# Fitting a minibinder to a DUF4878 protein, swap by swap

How does a small protein cover a surface where oily side chains lie among charged and polar ones? Burying hydrocarbon is generally favorable, but a polar group stripped of its water needs a new partner. That is the problem posed by this largely helical site on the DUF4878 domain-containing protein from Blautia sp. AM47-4.

Target sequence: MCVIVAVVLLVYTLGGRSYKKTIDTFVTSQFAVDAQSIVELLPEKVVDKALEETGYSKTELVDEANDSLKKQVDSLDQSLGDDWKLSYKMTNVEDVTDDDLDDLKSNYEDINVKVSAAKTVEVEFTLKGDETEVSNSLEISVIKVDRSWYLDLYTMGNLF

Starting minibinder, 93 residues: MKKIKVDFYFEQEVSDKVKGENSYLFYMILYLASYTLLPILYPLKKDKKEIVDFDEYEEVEGIEQFGNILFALVKKDGKKILLIIFDKDLKKR

Modelled complex:
């Protein structure tokens, strides 16, 4: 058995990124100032379209997102201290209905992203600092493209 | 008037290198990178509309709309700011 065949079999059996992993990566990467990982949670064609429309390289996009994210985390450090701890949990997971999924699919057709499923996930998170604790609940939308789950920009841009 | 009443908004400080000729997808990606942090830093006031007063900002370098979000790239106090404005009636405009 050659190495190439073994690598192909390994890739074939690993499957794609689960929606739980996408949510976990999305939440933890923001607080770790890891915009590279966040950009990788978007469908490649969405990122490519953003780069084409702006003339940025992918490295420039990631650097700009990371610089902005760093500024936000620095503000958080000032409010909570350097040693805050993040905890979070998924409090609700809902499948997008067939009717809403058809609308969602049509929105992604213009950028050649084929969506096969979608979920809305409620996440409760808590930041605990030295003397303060902040909790919030957020809705995160995800779409399945091929074998992997990605962030759903369209739904997250239509929060009402 | 230069004041608009909206459901809520965030000020996301961005790098001085962010260009005014960006697409809504680019601004959306910048916003998503800070998605969880921004409501912590800018606590939402339930049951109240907020007022965006554009006279508080020195420049408007770009405006893009995406769904119920209006993005405006502005300057304030020597900092470049991505305004992220949410209003449920925004699509009707």
């Amino acid at each position: 058995m050659c190495v190439i065949v073994a690598v192909v079999l390994l890739v074939y059996t690993l499957g794609g990124r689960s929606y739980k992993k996408t949510i976990d990566t999305f939440v933890t990467s923001q607080f770790a100032v890891d915009a590279q990982s966040i950009v990788e949670l978007l469908p490649e064609k969405v990122v490519d379209k953003a780069l084409e429309e702006t003339g940025y390289s992918k490295t420039e996009l990631v650097d700009e997102a990371n610089d902005s994210l760093k500024k936000q985390v620095d503000s958080l450090d000032q409010s909570l201290g350097d040693d805050w701890k993040l905890s979070y949990k998924m409090t609700n997971v809902e499948d997008v209905t067939d009717d809403d999924l058809d609308d969602l699919k049509s929105n992604y057709e213009d950028i050649n992203v084929k969506v096969s499923a979608a979920k809305t996930v409620e996440v409760e998170f808590t930041l605990k600092g030295d003397e303060t604790e902040v909790s919030n609940s957020l809705e995160i939308s995800v779409i399945k493209v091929d074998r992997s789950w990605y962030l759903d920009l369209y739904t997250m841009g239509n929060l009402f | 008037m230069k004041k608009i009443k909206v459901d809520f908004y965030f000020e996301q400080e961005v790098s001085d290198k962010v260009k005014g000729e960006n697409s809504y997808l680019f601004y959306m990606i910048l916003y998503l990178a800070s998605y969880t942090l921004l409501p912590i830093l800018y606590p939402l006031k339930k049951d109240k509309k907020e007022i965006v007063d554009f006279d508080e900002y020195e420049e408007v370098e770009g405006i893009e709309q995406f769904g119920n979000i209006l993005f405006a790239l502005v300057k304030k106090d020597g900092k470049k700011i991505l305004l992220i404005i949410f209003d449920k009636d925004l699509k009707k405009r």

Every structure and outcome here is a computational prediction, and none comes from an experiment. Swaps are always in the binder, and each mutant is made from, and compared with, the best design so far.

## L25->I and T36->I

Problem: What happens when L25 and T36, both in the binder's first helix, become isoleucine?

Solution: The pair is predicted to be tolerated, ranking about the same, and is not kept. I25 meets target K49 and A50 just as leucine does. I36 gives up threonine's side-chain hydrogen bond to target Q30 but adds contact with target F26 and V27, so extra packing may offset the lost bond.

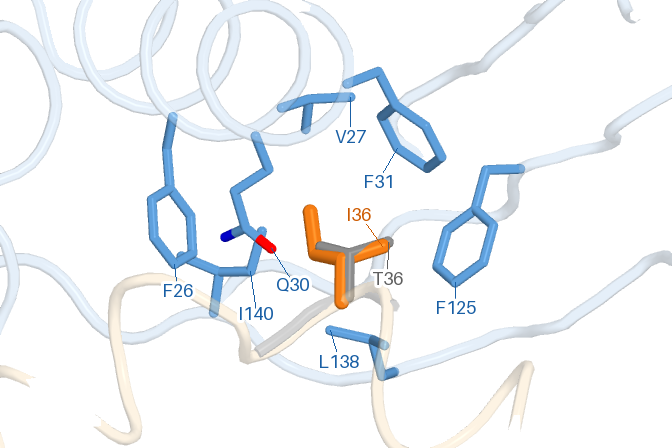
T36->I, with the old side chain gray, the new one orange, and target residues including F26, V27 and Q30 blue. Dashes in these pictures mark polar contacts in a single prediction; the description keeps to bonds found in a majority of the models.

## L25->Q and G67->R

Problem: How does the binder fare with glutamine at helix position 25 and arginine at loop position 67?

Solution: It ranks worse, so the starting design stays. Q25 adds hydrogen bonds to target E53 and Y154, and R67 reaches target G157, while binder E13 loses contacts with target S68 and K71. The new bonds may not repay the cost of taking polar groups out of water.

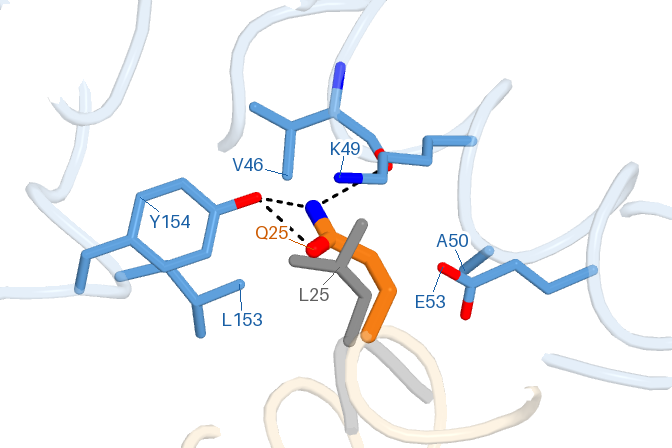
L25->Q among target K49, A50, E53 and Y154.

## T36->I and F66->Q

Problem: What if T36->I comes with F66->Q, in the binder's third strand?

Solution: Predicted affinity is lower, and both swaps are dropped. I36 again trades a hydrogen bond for nonpolar contact. Where the F66 ring rests against target Y154, glutamine bonds to that residue's backbone and touches target G157. The earlier tolerance of I36 casts suspicion on Q66 without isolating it.

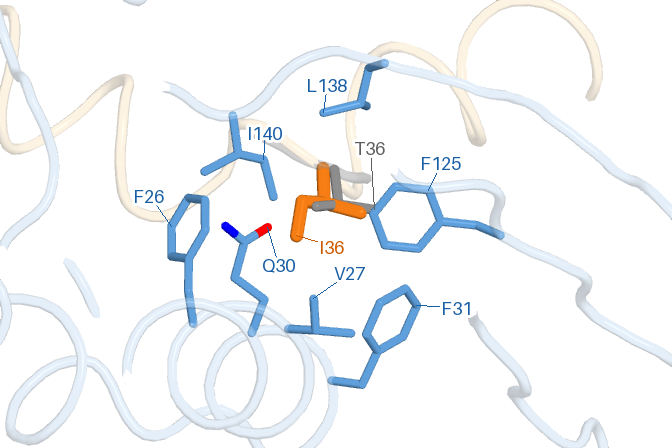
T36->I beside target F26, V27, Q30, F31 and F125.

## L30->S and S34->G

Problem: What follows from shrinking two helix residues, L30 to serine and S34 to glycine?

Solution: The mutant ranks far worse and is discarded. L30 lies against target E64 and A65, whereas serine only grazes target L61. Position 34, previously in light contact, gains a backbone hydrogen bond to target Q72. Lost leucine packing and glycine's tendency to loosen helices are both plausible causes.

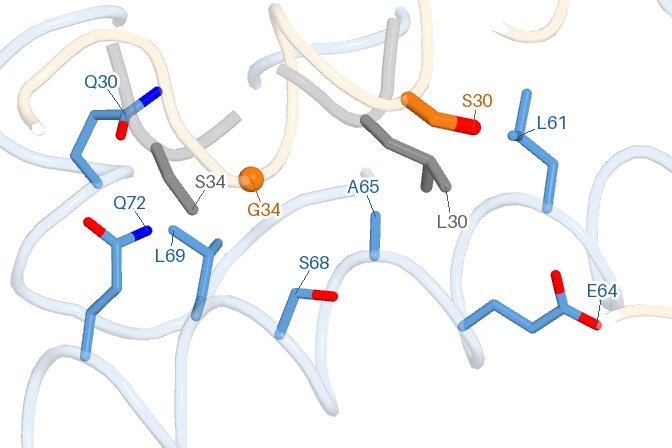
L30->S and S34->G with target L61, E64, A65 and Q72.

## D7->V and I29->Y

Problem: Suppose D7 in the first strand becomes valine and I29 in the helix becomes tyrosine. What changes?

Solution: The pair is predicted to be severely damaging and is not kept. I29 nestles against target L42 and L61, but tyrosine instead hydrogen-bonds to target E64. Position 7 loses target F160, and the binder shifts on the target. The large, polar-tipped ring may not fit between those leucines.

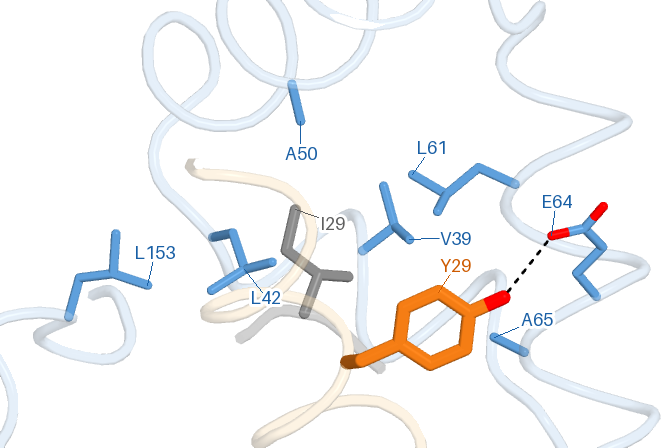
I29->Y near target L42, L61 and E64.

## M28->F and L37->R

Problem: How does the helix respond to phenylalanine at 28 and arginine at 37?

Solution: This mutant is predicted to bind far more weakly, so the starting design stands. F28 retains target L153 and adds M156 and G157. L37 sits among target Q30, F31, L69, Q72 and V73, but arginine keeps only Q72, and the binder moves. A charge is probably unwelcome in this largely oily pocket.

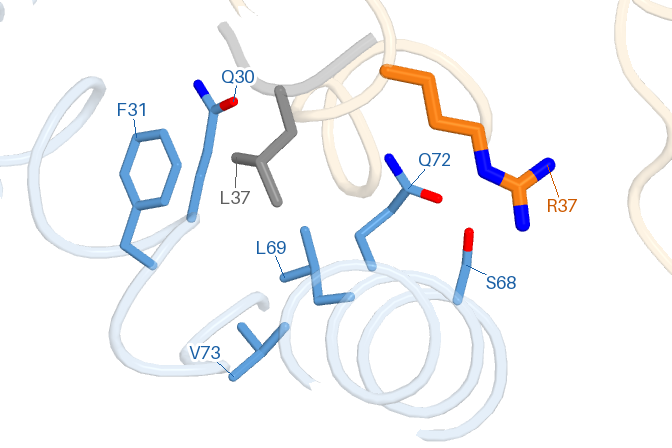
L37->R with target F31, L69, Q72 and V73.

## L25->F and F66->V

Problem: What comes of adding a ring with L25->F while removing one with F66->V?

Solution: The pair is predicted to boost binding, and this becomes the best design so far. F25 keeps target K49 and A50, extends to E53, I111, L153 and Y154, and bonds to E53 through its backbone. V66 leaves target Y154 and only brushes G157. The broad ring at 25 likely supplies the gain by covering nonpolar surface that leucine misses, though neither swap is tested alone.

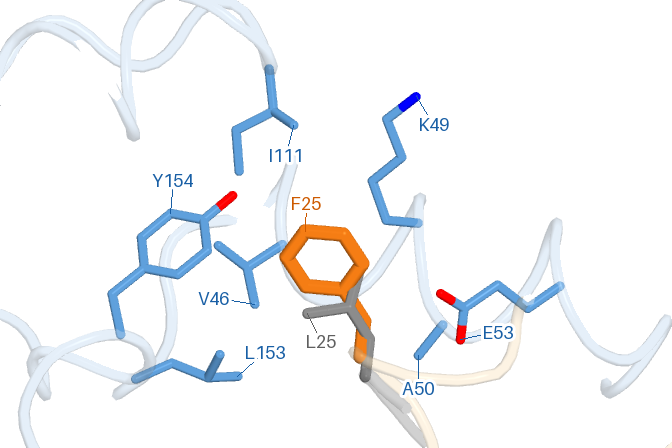
L25->F among target K49, A50, E53, I111, L153 and Y154.

## F86->L and K91->R

Problem: Do F86->L in the fifth strand and K91->R in a loop alter the prediction?

Solution: Predicted affinity is essentially unchanged, and neither is carried forward. Leucine preserves the ring's contact with target F160. Arginine, like lysine, stays at the fringe near target N158. Both swaps conserve their general chemistry, which may explain the even result.

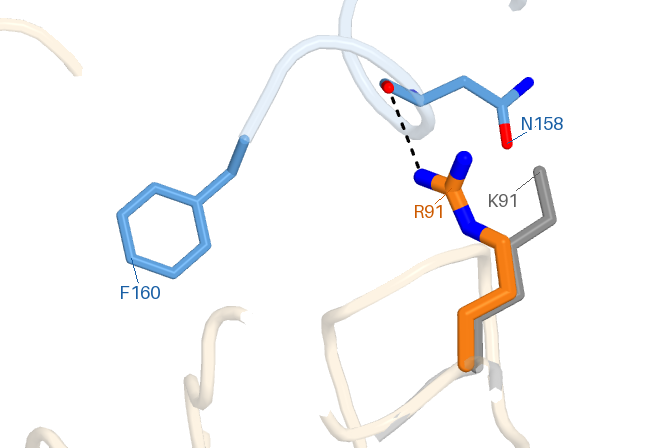
K91->R near target N158 and F160.

## S15->Y and F26->V

Problem: What if binder loop residue S15 grows to tyrosine while binder helix residue F26 shrinks to valine?

Solution: The mutant ranks far worse and is set aside. The binder's F26 spans target A50, T54, Y56 and L61, of which valine retains only T54. Y15 keeps target Y56 and adds E60, but loses a backbone bond to E64. The space vacated by the ring is a likely liability.

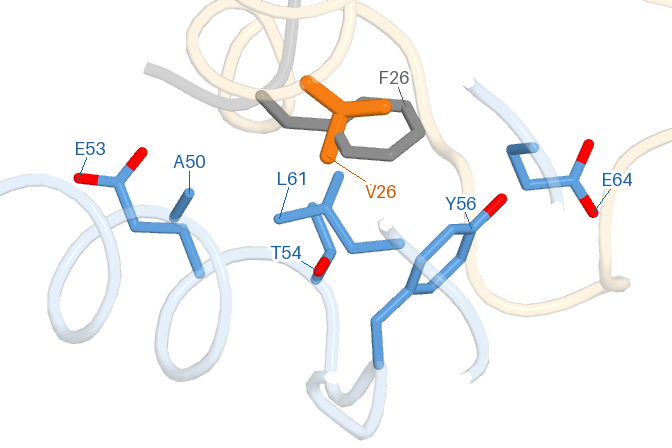
Binder F26->V with target A50, T54, Y56 and L61.

## V14->M and Y31->I

Problem: How do V14->M in a loop and Y31->I in the helix fare?

Solution: They are predicted to diminish binding sharply and are dropped. Methionine, like valine, only skims target Y56 and E64, while I31 meets target F160 more closely than tyrosine does. These local contacts do not explain the drop, although elsewhere binder Y24 loses target L153 and Y154.

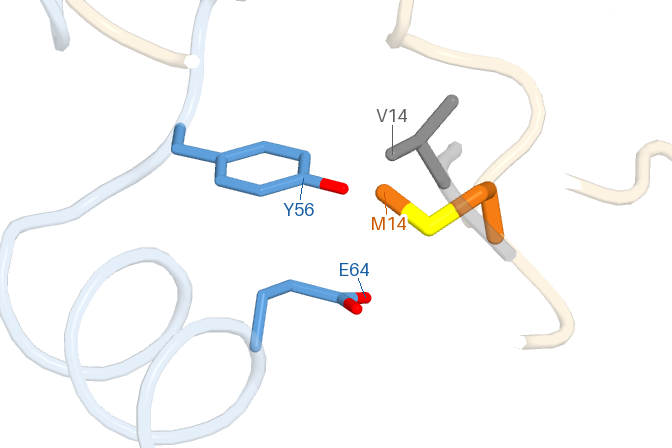
V14->M near target Y56 and E64.

## F26->V and S34->Y

Problem: What happens when binder F26->V is paired with tyrosine at helix position 34?

Solution: Predicted affinity is far lower, and the best design so far stays. V26 holds target A50 and T54 but loses Y56 and L61. Y34 settles against target S68 and Q72, which serine hardly reaches. Both V26 mutants fare badly with different partners, strengthening the inference that the ring matters.

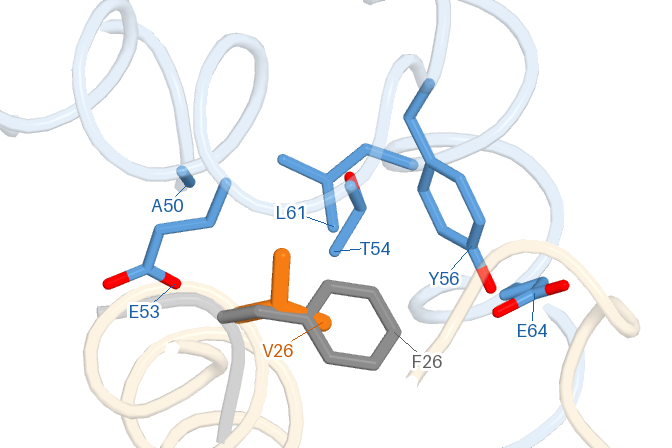
Binder F26->V beside target A50, E53, T54, Y56 and L61.

## Y31->R and T36->S

Problem: Where does a helix carrying Y31->R and T36->S rank?

Solution: It ranks far worse and is not kept. Serine still hydrogen-bonds to target Q30 but, lacking threonine's methyl group, loses target F31, F125 and L138. R31 leans on target F160. The missing methyl may be costly, yet both mutants replacing binder Y31 fare badly, so either swap could be responsible.

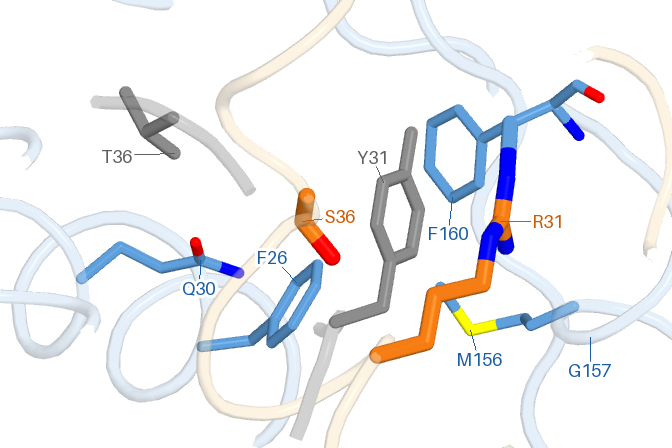
T36->S and Y31->R with target Q30, M156 and F160, the old binder laid onto the new pose.

## P43->Q and F86->M

Problem: What results from glutamine in place of helix residue P43, with methionine at strand position 86?

Solution: The pair is predicted to be advantageous and joins the best design so far. Proline has no stable contact, whereas glutamine lies against target V134 and hydrogen-bonds to target N136 and the backbone of S135. M86 maintains contact with target F160. The new bonds, perhaps with a helix relieved of proline, are the likelier explanation, but M86 may contribute.

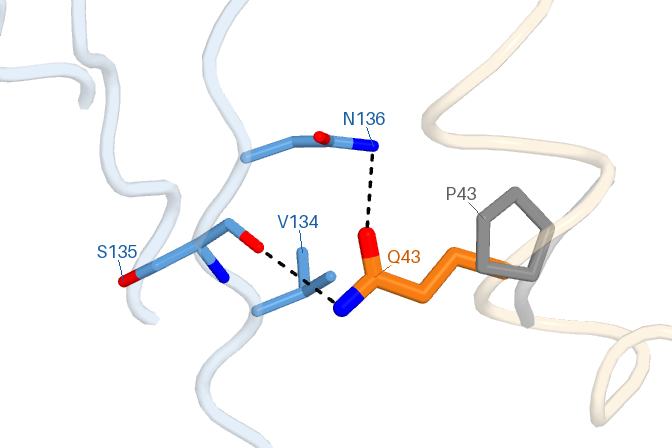
P43->Q beside target V134, S135 and N136.

## A33->S and T36->I

Problem: How does T36->I behave alongside a nearby helix swap, A33->S?

Solution: The mutant is predicted to bind much more weakly and is discarded. I36 again gains target F26 and V27 while losing the side-chain bond to Q30. S33, like alanine, makes only glancing contact with target Q30, I38, A65 and L69. The contacts give no clear cause, though a hydroxyl may be poorly satisfied in these mostly nonpolar surroundings.

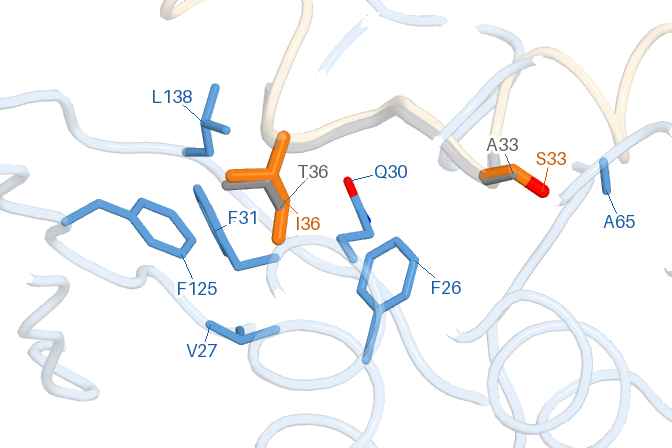
T36->I and A33->S with target F26, Q30, F31 and A65.

## L32->F and K91->E

Problem: What is the effect of enlarging helix residue L32 to phenylalanine and reversing a loop charge with K91->E?

Solution: This mutant ranks worse, and neither swap is kept. F32 meets the same target residues as leucine, L153 and M156, while E91 loses lysine's faint contact with target N158. Binder Y24 loses target L153, and binder Y31 its bond to the target M156 backbone, suggesting that the bulkier ring disturbs its neighbors.

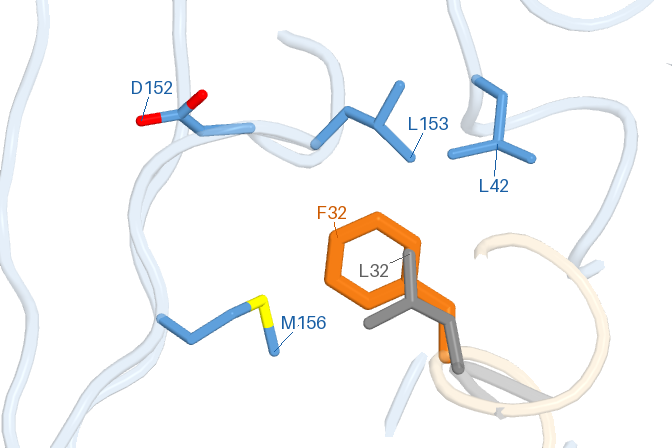
L32->F among target L42, L153 and M156.

## The final design: L25->F, P43->Q, F66->V and F86->M

The best design overall ranks far better than the start, and its interface is predicted with confidence.

Final sequence: MKKIKVDFYFEQEVSDKVKGENSYFFYMILYLASYTLLPILYQLKKDKKEIVDFDEYEEVEGIEQVGNILFALVKKDGKKILLIIMDKDLKKR

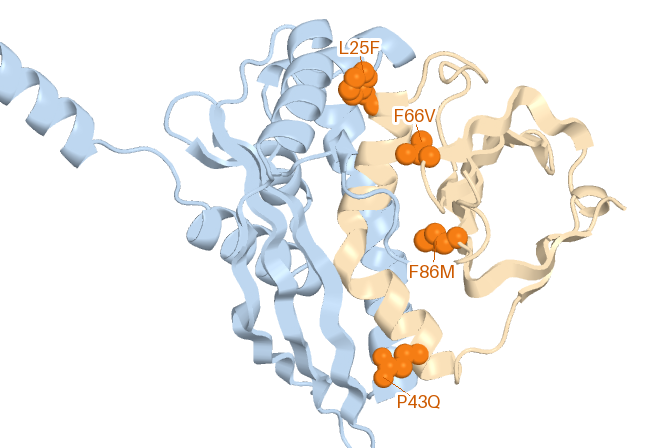
The final complex, with the target pale blue, the binder pale orange and the side chains that differ from the start as orange spheres.

## What this target wants

The predictions favor an interface carried by the binder's first helix. At one end, they favor aromatic rings: F25 reaching target I111, L153 and Y154, and binder F26 covering target Y56 and L61. Along the middle, they favor aliphatic side chains: I29 against target L42 and L61, L30 against target E64 and A65, L32 against target L153 and M156, and L37 among target F31, L69 and V73.

Polar groups appear most useful where they have partners and also pack, as T36 does around target Q30 and F31, and Q43 along target V134 to N136. Isoleucine can be tolerated at 36 but appears in no improved mutant. Position 86 reaches target F160 with any of the nonpolar side chains tried.

The predictions disfavor mutants that shrink binder positions 26, 30 or 36, put rings at 29 or 32, introduce charge at 37, add a hydroxyl at 33 or replace Y31. Because the swaps come in pairs, each of these single-position lessons remains an inference.